# A three-helix minibinder against a cyclodeaminase/cyclohydrolase domain

We begin with a minibinder of 67 residues, whose three helices rest against helices and loops of a cyclodeaminase/cyclohydrolase domain-containing protein from Anaerococcus.

The starting design: SNVSPEAQAELKRLRGELKRALRALIKGGTSRTYNEVLEKFRDFGDAAKSNGLDVDAMINDAFSSLD

The target: MINMTVGELLHQIKKPTANPGGGAVVIFVANMAINLIRMMDKKIDSLNVSYETLDKISEKLNLLADEDIKRANELISEFKKKRIVDRGFFIRAAEPQIEMVKLSLIALKNFSTILQYGRKETLSDGVIANNMLKDAIMNALPTIKINLSAIDEFYDYEATVSECMSIYNSNIEIIERRK

Computed backbone of the complex, before any changes:
Amino acid sequence: MINMTVGELLHQIKKPTANPGGGAVVIFVANMAINLIRMMDKKIDSLNVSYETLDKISEKLNLLADEDIKRANELISEFKKKRIVDRGFFIRAAEPQIEMVKLSLIALKNFSTILQYGRKETLSDGVIANNMLKDAIMNALPTIKINLSAIDEFYDYEATVSECMSIYNSNIEIIERRK
Amino acid sequence: SNVSPEAQAELKRLRGELKRALRALIKGGTSRTYNEVLEKFRDFGDAAKSNGLDVDAMINDAFSSLD
């Protein structure tokens, strides 16, 4: 995915054979948000830890986007064998999105320091990044749900939504104080 | 035998929908057909579970009848 031009990626997304599919696109959107907030970069010691954390998360998200595609294709291949599919394939297909949600919640929390102390001239980019990352977390949940509910496997969607919205709204309060 | 006629008809309908989705996936394999298979897999499994049936057995029967 990362080795495509933007034009190639957009062309592939619209195809009925979608490779990448919606899950991989959501991970890419999260990664765009994490990089967009860096428009607020400022040389302050308190921001360096947040930048390092976001950079590490961004690298992991690149790998997860490709893994999401790979594991979905593995599950499809198992269905084509015309016999019951082992539960492990459904779990593996959900794991990239589950990990993306975990990493993105950490990233969203790290946004608070950048929004508070970062470059005010580009606060609008921080607002966009905050909205985009929150939406990416929320949009990962359908992919998790479709795989895990097929095998009645538990995932705490309500706790995830609650944590996401709590952090998001705290970031909104920071943004409003800086306007 | 303990499954009502209405539940039997619904199970048969959902089984048919799952089989149709599986055939479409095998034929053309797309993200749309993949999501449809997962939805029908869940719907049929839930119906079997709510009627006290063995979910794995019901799913295996649907797969074995695809020819």

The binder's second helix runs along the target's Ala72, Leu75, Ile76, Phe79 and Phe90, and along the stretch from Ile146 to Asp152. The first helix lies by the target's Ile76 to Lys82, and the third meets the loop that carries Ile84. All three reach the target's Phe79.

Nothing here is measured in the laboratory; structures and binding outcomes alike are predictions. We compare each mutant of the binder with the baseline, meaning the best design so far.

## The third helix and the target's loop

In the Phe63Leu mutant, binding is predicted to be about as strong as in the baseline. Phenylalanine, on the third helix, lies against the target's Phe79, Lys82, Arg83 and Ile84. The smaller leucine reaches only Arg83 and Ile84, which suggests that the ring's extra reach adds little. We keep Phe63.

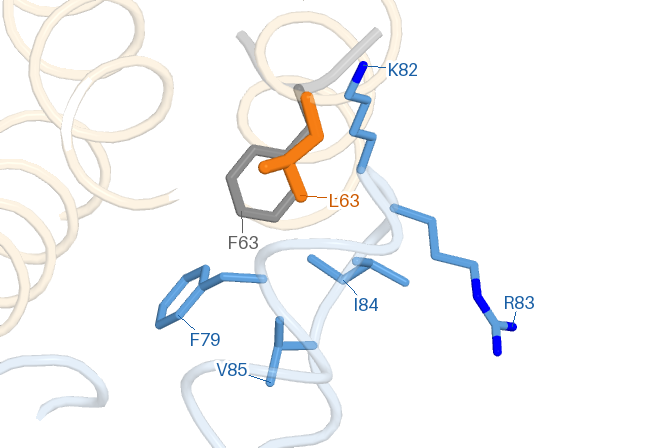
Phe63Leu beside the target's Phe79 and Lys82 to Val85, with the old side chain gray, the new one orange and target residues blue. These views use one predicted model apiece and draw its polar contacts as dashes; the text follows the consensus of the predictions, so the two can differ.

## The second helix near the target's Ala150 and Asp152

Introducing Phe41His greatly increases the predicted affinity. Phenylalanine touches the target's Phe79, Phe90 and Ala150. Histidine gives up Phe79, keeps the others and forms a hydrogen bond to the backbone of Ala150. A flat ring that also satisfies a polar backbone group plausibly suits this spot better. Elsewhere, the binder's Ser31 gains a backbone hydrogen bond with the target's Pro16, which may contribute. His41 joins the baseline.

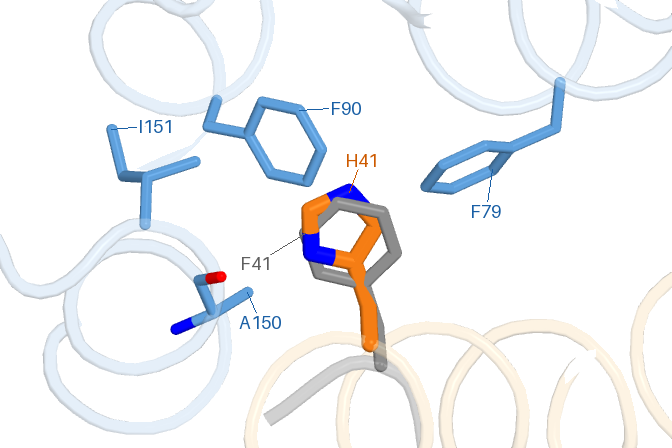
Phe41His with the target's Phe79, Phe90, Ala150 and Ile151.

Asp46Arg is expected to improve binding. The aspartate sits close to the target's Asp152, one negative charge facing another, whereas arginine forms a salt bridge with it. The binder's Lys49 loses its own bridge to Asp152 in this model, but replacing repulsion with attraction seems to outweigh that. We carry Arg46 forward alongside His41.

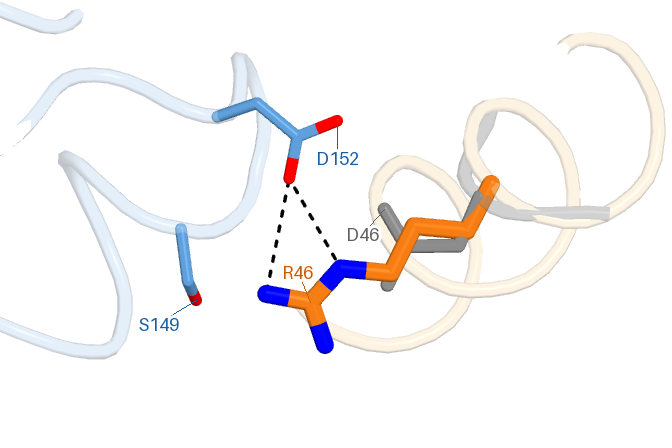
Asp46Arg with the target's Ser149 and Asp152.

## Around the target's Phe79 and Ser149

With Phe63Leu made on this new baseline, predicted binding again stays about level. This time both side chains touch the target's Phe79, Lys82 and Arg83, and small contacts come and go nearby. Leucine appears to be an adequate nonpolar substitute, but it offers no advantage, so Phe63 stays.

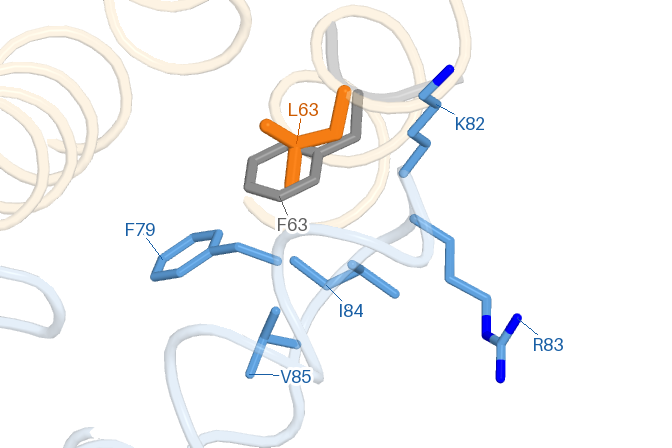
Phe63Leu with the target's Phe79, Lys82, Arg83 and Ile84.

Putting Leu38Phe into the binder sharply lowers its computed affinity. Leucine sits on the second helix among the target's Phe79, Phe90 and Ile146. The mutant cannot be placed reliably on the target, so we have no new contacts to read. A rigid, larger ring may simply not fit this hydrophobic space. We keep Leu38.

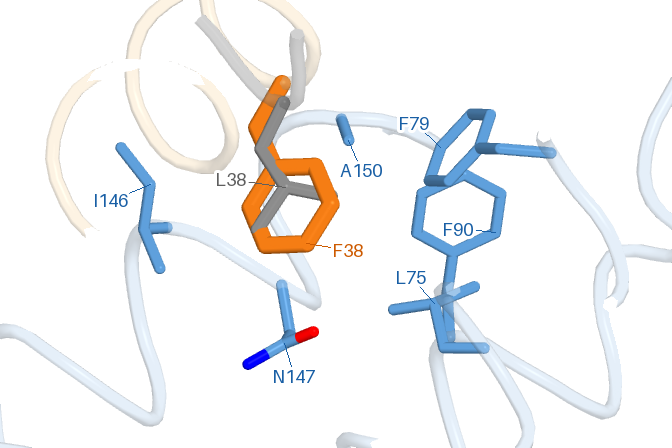
Leu38Phe with the target's Leu75, Phe79, Phe90 and Ile146.

Arg42Asp is expected to weaken binding greatly. Arginine rests against the target's Ser149 and Ala150, and aspartate keeps both, even adding a hydrogen bond to Ser149. Those contacts don't explain the loss. Charge might, since we are placing an acid on the stretch of helix that faces the target's Asp152. Arg42 remains.

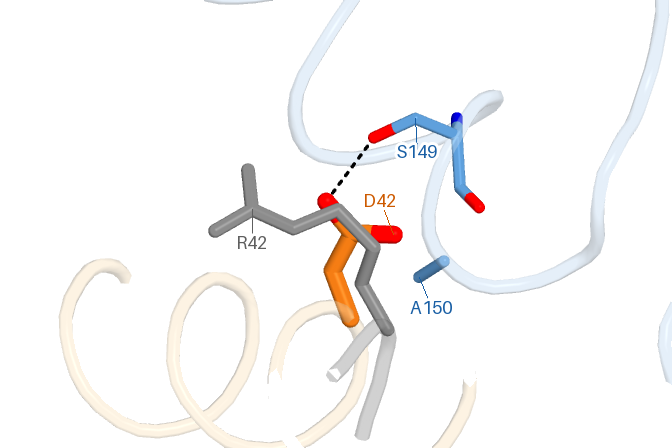
Arg42Asp with the target's Ser149 and Ala150.

In the Val37Tyr mutant, the modelled association is far weaker than in the baseline. Valine is compact and sits directly against the target's Phe79. With tyrosine, no trustworthy arrangement of the complex emerges, so crowding by the much larger side chain is only an inference. Val37 stays.

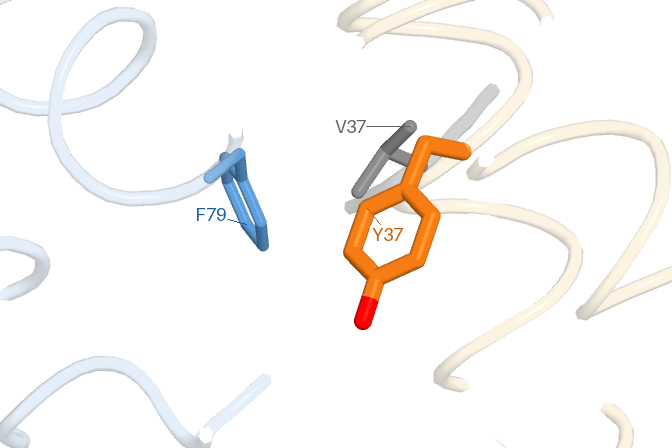
Val37Tyr with the target's Phe79.

## The flanks, by the target's Ile84 and Ala72

Introducing Asp56His leaves the predicted affinity essentially unchanged. Either residue, on the third helix, leans on the target's Ile84. That nonpolar side chain offers no charge to pair with, which may be why the acid is replaceable. The binder's Asn60 also loses its hydrogen bond to the Ile84 backbone, at no evident net cost. We keep Asp56.

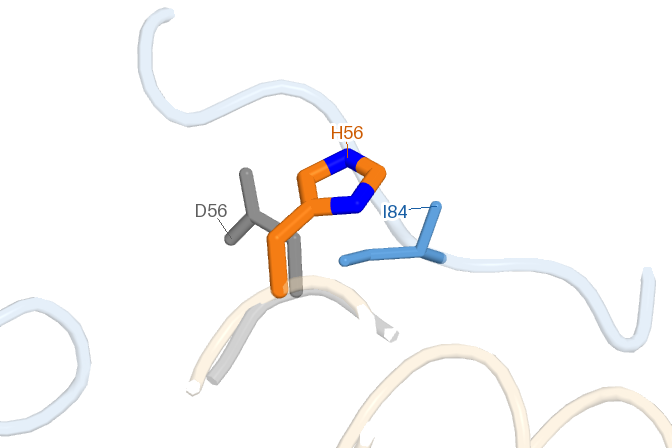
Asp56His with the target's Ile84.

Tyr34Met is expected to leave binding much as it is. Tyrosine, early in the second helix, covers the target's Ala72, Leu75, Ile76 and Phe79 and makes a hydrogen bond to Asn147. Methionine loses Ala72 and the hydrogen bond but holds the rest, suggesting that hydrophobic contact does most of the work here. The baseline is unchanged.

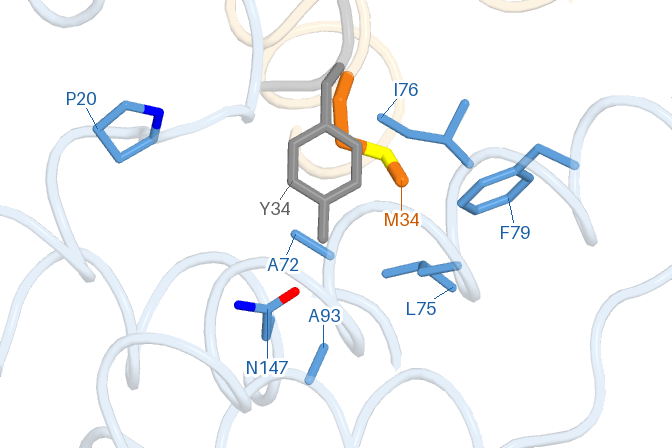
Tyr34Met with the target's Ala72, Leu75, Ile76, Phe79 and Asn147.

In the Tyr34His mutant, computed binding is about equal to the baseline's. Like methionine, histidine meets the target's Leu75, Ile76 and Phe79 while letting go of Ala72 and Asn147. Quite different side chains can apparently serve here if they cover that patch. We do not carry the mutation forward.

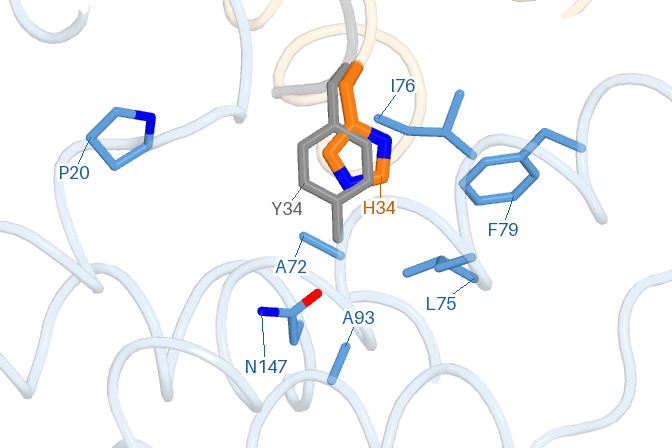
Tyr34His with the target's Ala72, Leu75, Ile76, Phe79 and Asn147.

## The side chains surrounding the target's Phe79

Introducing Phe63Tyr greatly reduces the predicted affinity. The ring keeps the target's Lys82 and Arg83 but trades Phe79 for Ile84. That alone is a poor explanation, because leucine loses Phe79 without penalty in our first mutant. Perhaps the added hydroxyl is hard to accommodate, through either its length or its polarity. Phe63 stays.

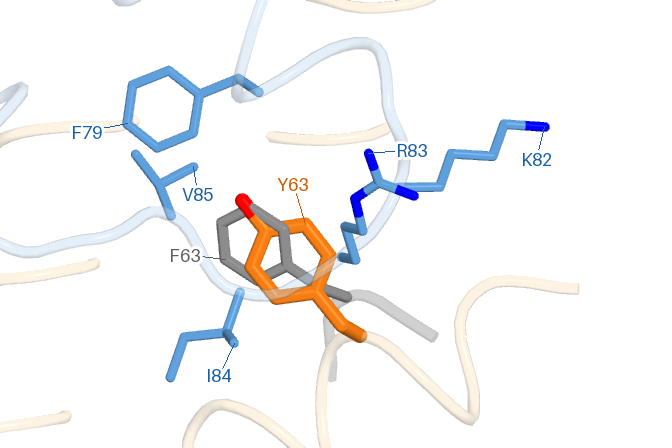
Phe63Tyr with the target's Phe79, Lys82, Arg83 and Ile84.

Leu38Val is expected to weaken binding severely. Valine still touches the target's Phe79, Phe90 and Ile146, while the binder's Tyr34 slips off the target's Ala72. So little change hardly accounts for the result. The shorter, beta-branched valine probably fills the space less well, and it is less favorable in a helix. With a larger and a smaller residue both faring badly, we keep leucine.

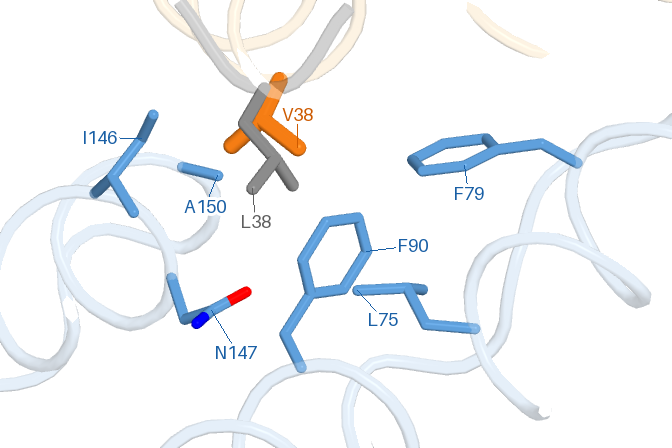
Leu38Val with the target's Leu75, Phe79, Phe90 and Ile146.

In the Val37Phe mutant, the predicted hold on the target is far weaker. The new ring touches the target's Phe79, as valine does, but the binder's Tyr34 and Leu38 both lose contact with that residue, and its Ile26 leaves the target's Lys82. Bulk here seems to displace the neighbors, which would also fit the tyrosine result. Val37 remains.

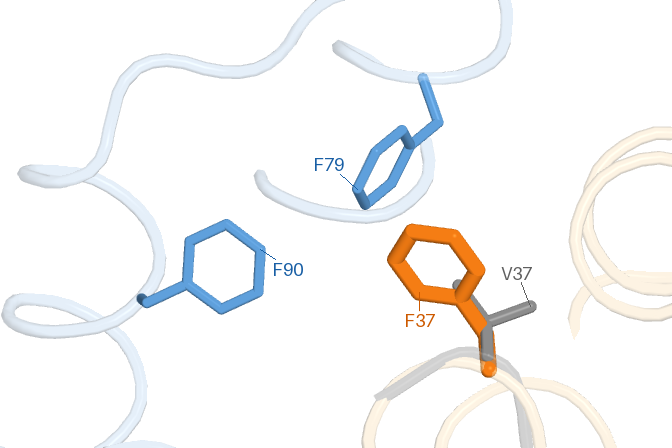
Val37Phe with the target's Phe79 and Phe90.

## The target's backbone at Ile84 and Ala150

Putting Asn60Glu into the third helix leaves the computed affinity about the same. Asparagine both touches the target's Ile84 and makes a hydrogen bond to its backbone. Glutamate keeps only the touch. Either that bond is worth little, or new contacts from the binder's Phe63 and Leu66 to the same loop compensate. We keep Asn60.

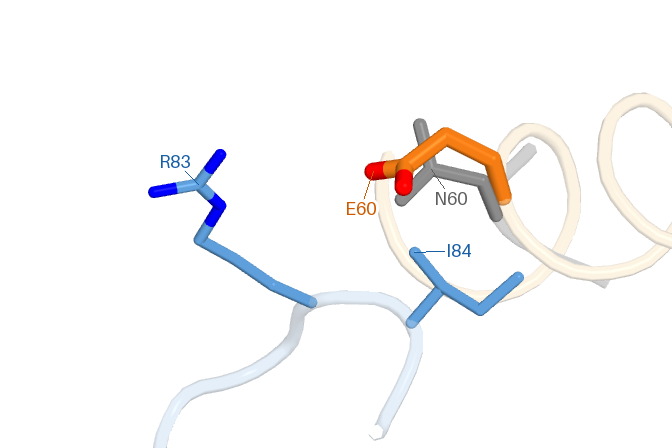
Asn60Glu with the target's Arg83 and Ile84.

His41Leu is expected to weaken binding. Leucine keeps the target's Phe90 and adds Phe79, but its side chain cannot make histidine's hydrogen bond to the backbone of Ala150. Both phenylalanine and leucine now rank below histidine, which supports the idea that this polar contact matters more than extra hydrophobic surface. His41 stays.

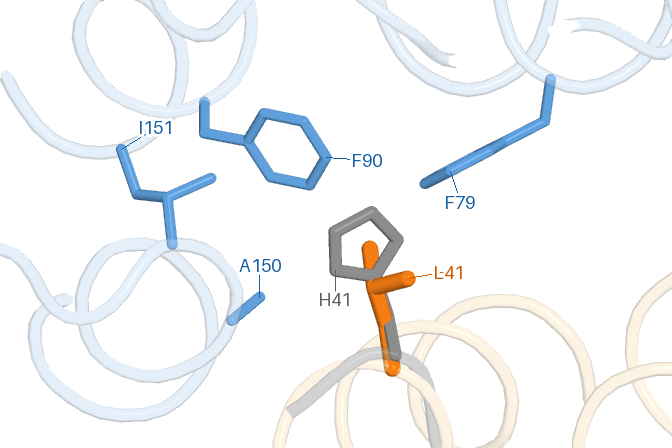
His41Leu with the target's Phe79, Phe90, Ala150 and Ile151.

## Along the second helix

In the Arg42Glu mutant, modelled binding is weaker than in the baseline. Glutamate stays against the target's Ser149 but loses Ala150. The penalty is smaller than with aspartate, yet both acids fall short, consistent with an unfavorable charge in the region of the target's Asp152. Glutamate's greater liking for helices may soften the loss. We keep Arg42.

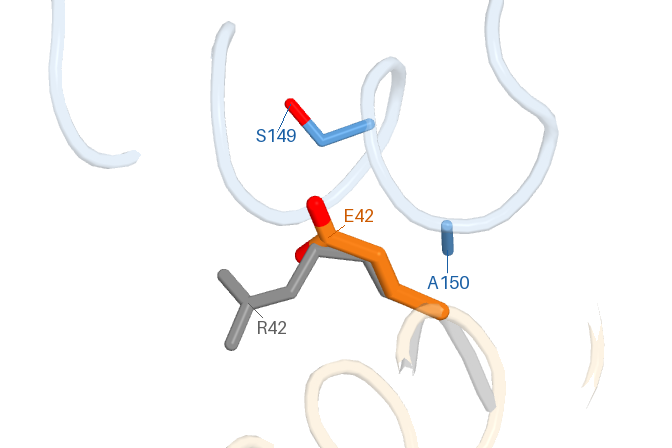
Arg42Glu with the target's Ser149 and Ala150.

Introducing Asn35Thr makes no clear difference to the predicted affinity. Asparagine lies against the target's Ile146, while threonine only grazes it. This contact seems dispensable, perhaps because the binder's Leu38 and Glu39 also cover that side chain. Asn35 remains.

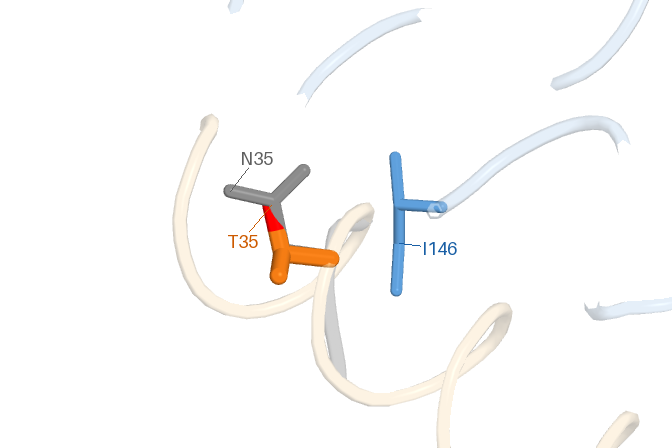
Asn35Thr with the target's Ile146.

Tyr34Leu is expected to improve binding. Leucine gives up the hydrogen bond to the target's Asn147 but keeps Ala72, Leu75, Ile76 and Phe79, and the binder's Leu38 now reaches the target's Leu75 too. Recall that methionine and histidine both lose Ala72. Leucine may do better because it covers the whole patch without tyrosine's bulk or polar hydroxyl. Leu34 joins the baseline.

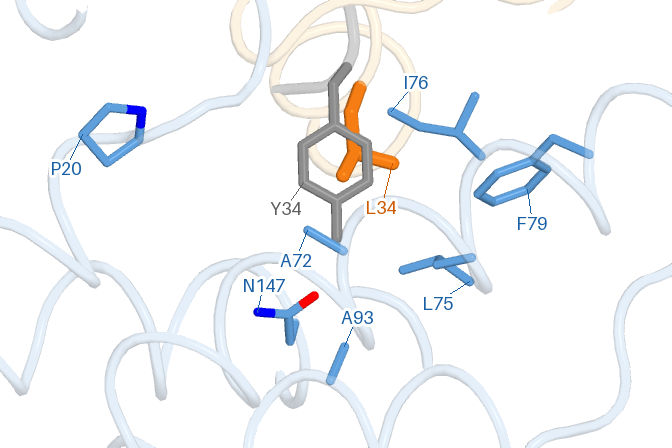
Tyr34Leu with the target's Ala72, Leu75, Ile76, Phe79 and Asn147.

## The whole interface

The best design overall combines Tyr34Leu, Phe41His and Asp46Arg. It is predicted to bind far better than the starting design, and its interface is modelled with confidence.

Its sequence: SNVSPEAQAELKRLRGELKRALRALIKGGTSRTLNEVLEKHRDFGRAAKSNGLDVDAMINDAFSSLD

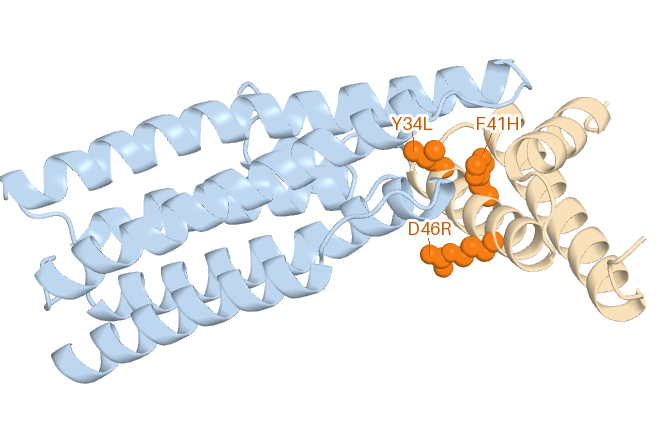
The final complex, with the target pale blue, the binder pale orange and the side chains changed by Tyr34Leu, Phe41His and Asp46Arg as orange spheres.

So what does this target want from a binder? Around its Phe79, the predictions favor nonpolar side chains of closely matched size: leucine at binder positions 34 and 38, valine at 37, and phenylalanine or leucine at 63. The binder's Leu22, Leu25 and Ile26 border this patch, although no mutant tests them.

Toward the target's Ala150 and Asp152, the preference turns polar. The predictions favor histidine at binder position 41, where it can bond to the target's backbone, and arginine at 42 and 46. In the final model, both Arg46 and Lys49 of the binder pair with the target's Asp152. Binder positions 35, 56 and 60 each tolerate the one substitution tried.

The choices to avoid in the binder, on these predictions, are aromatic rings at 37, phenylalanine or valine at 38, tyrosine at 63, a purely nonpolar side chain at 41, and a negative charge at 42 or 46.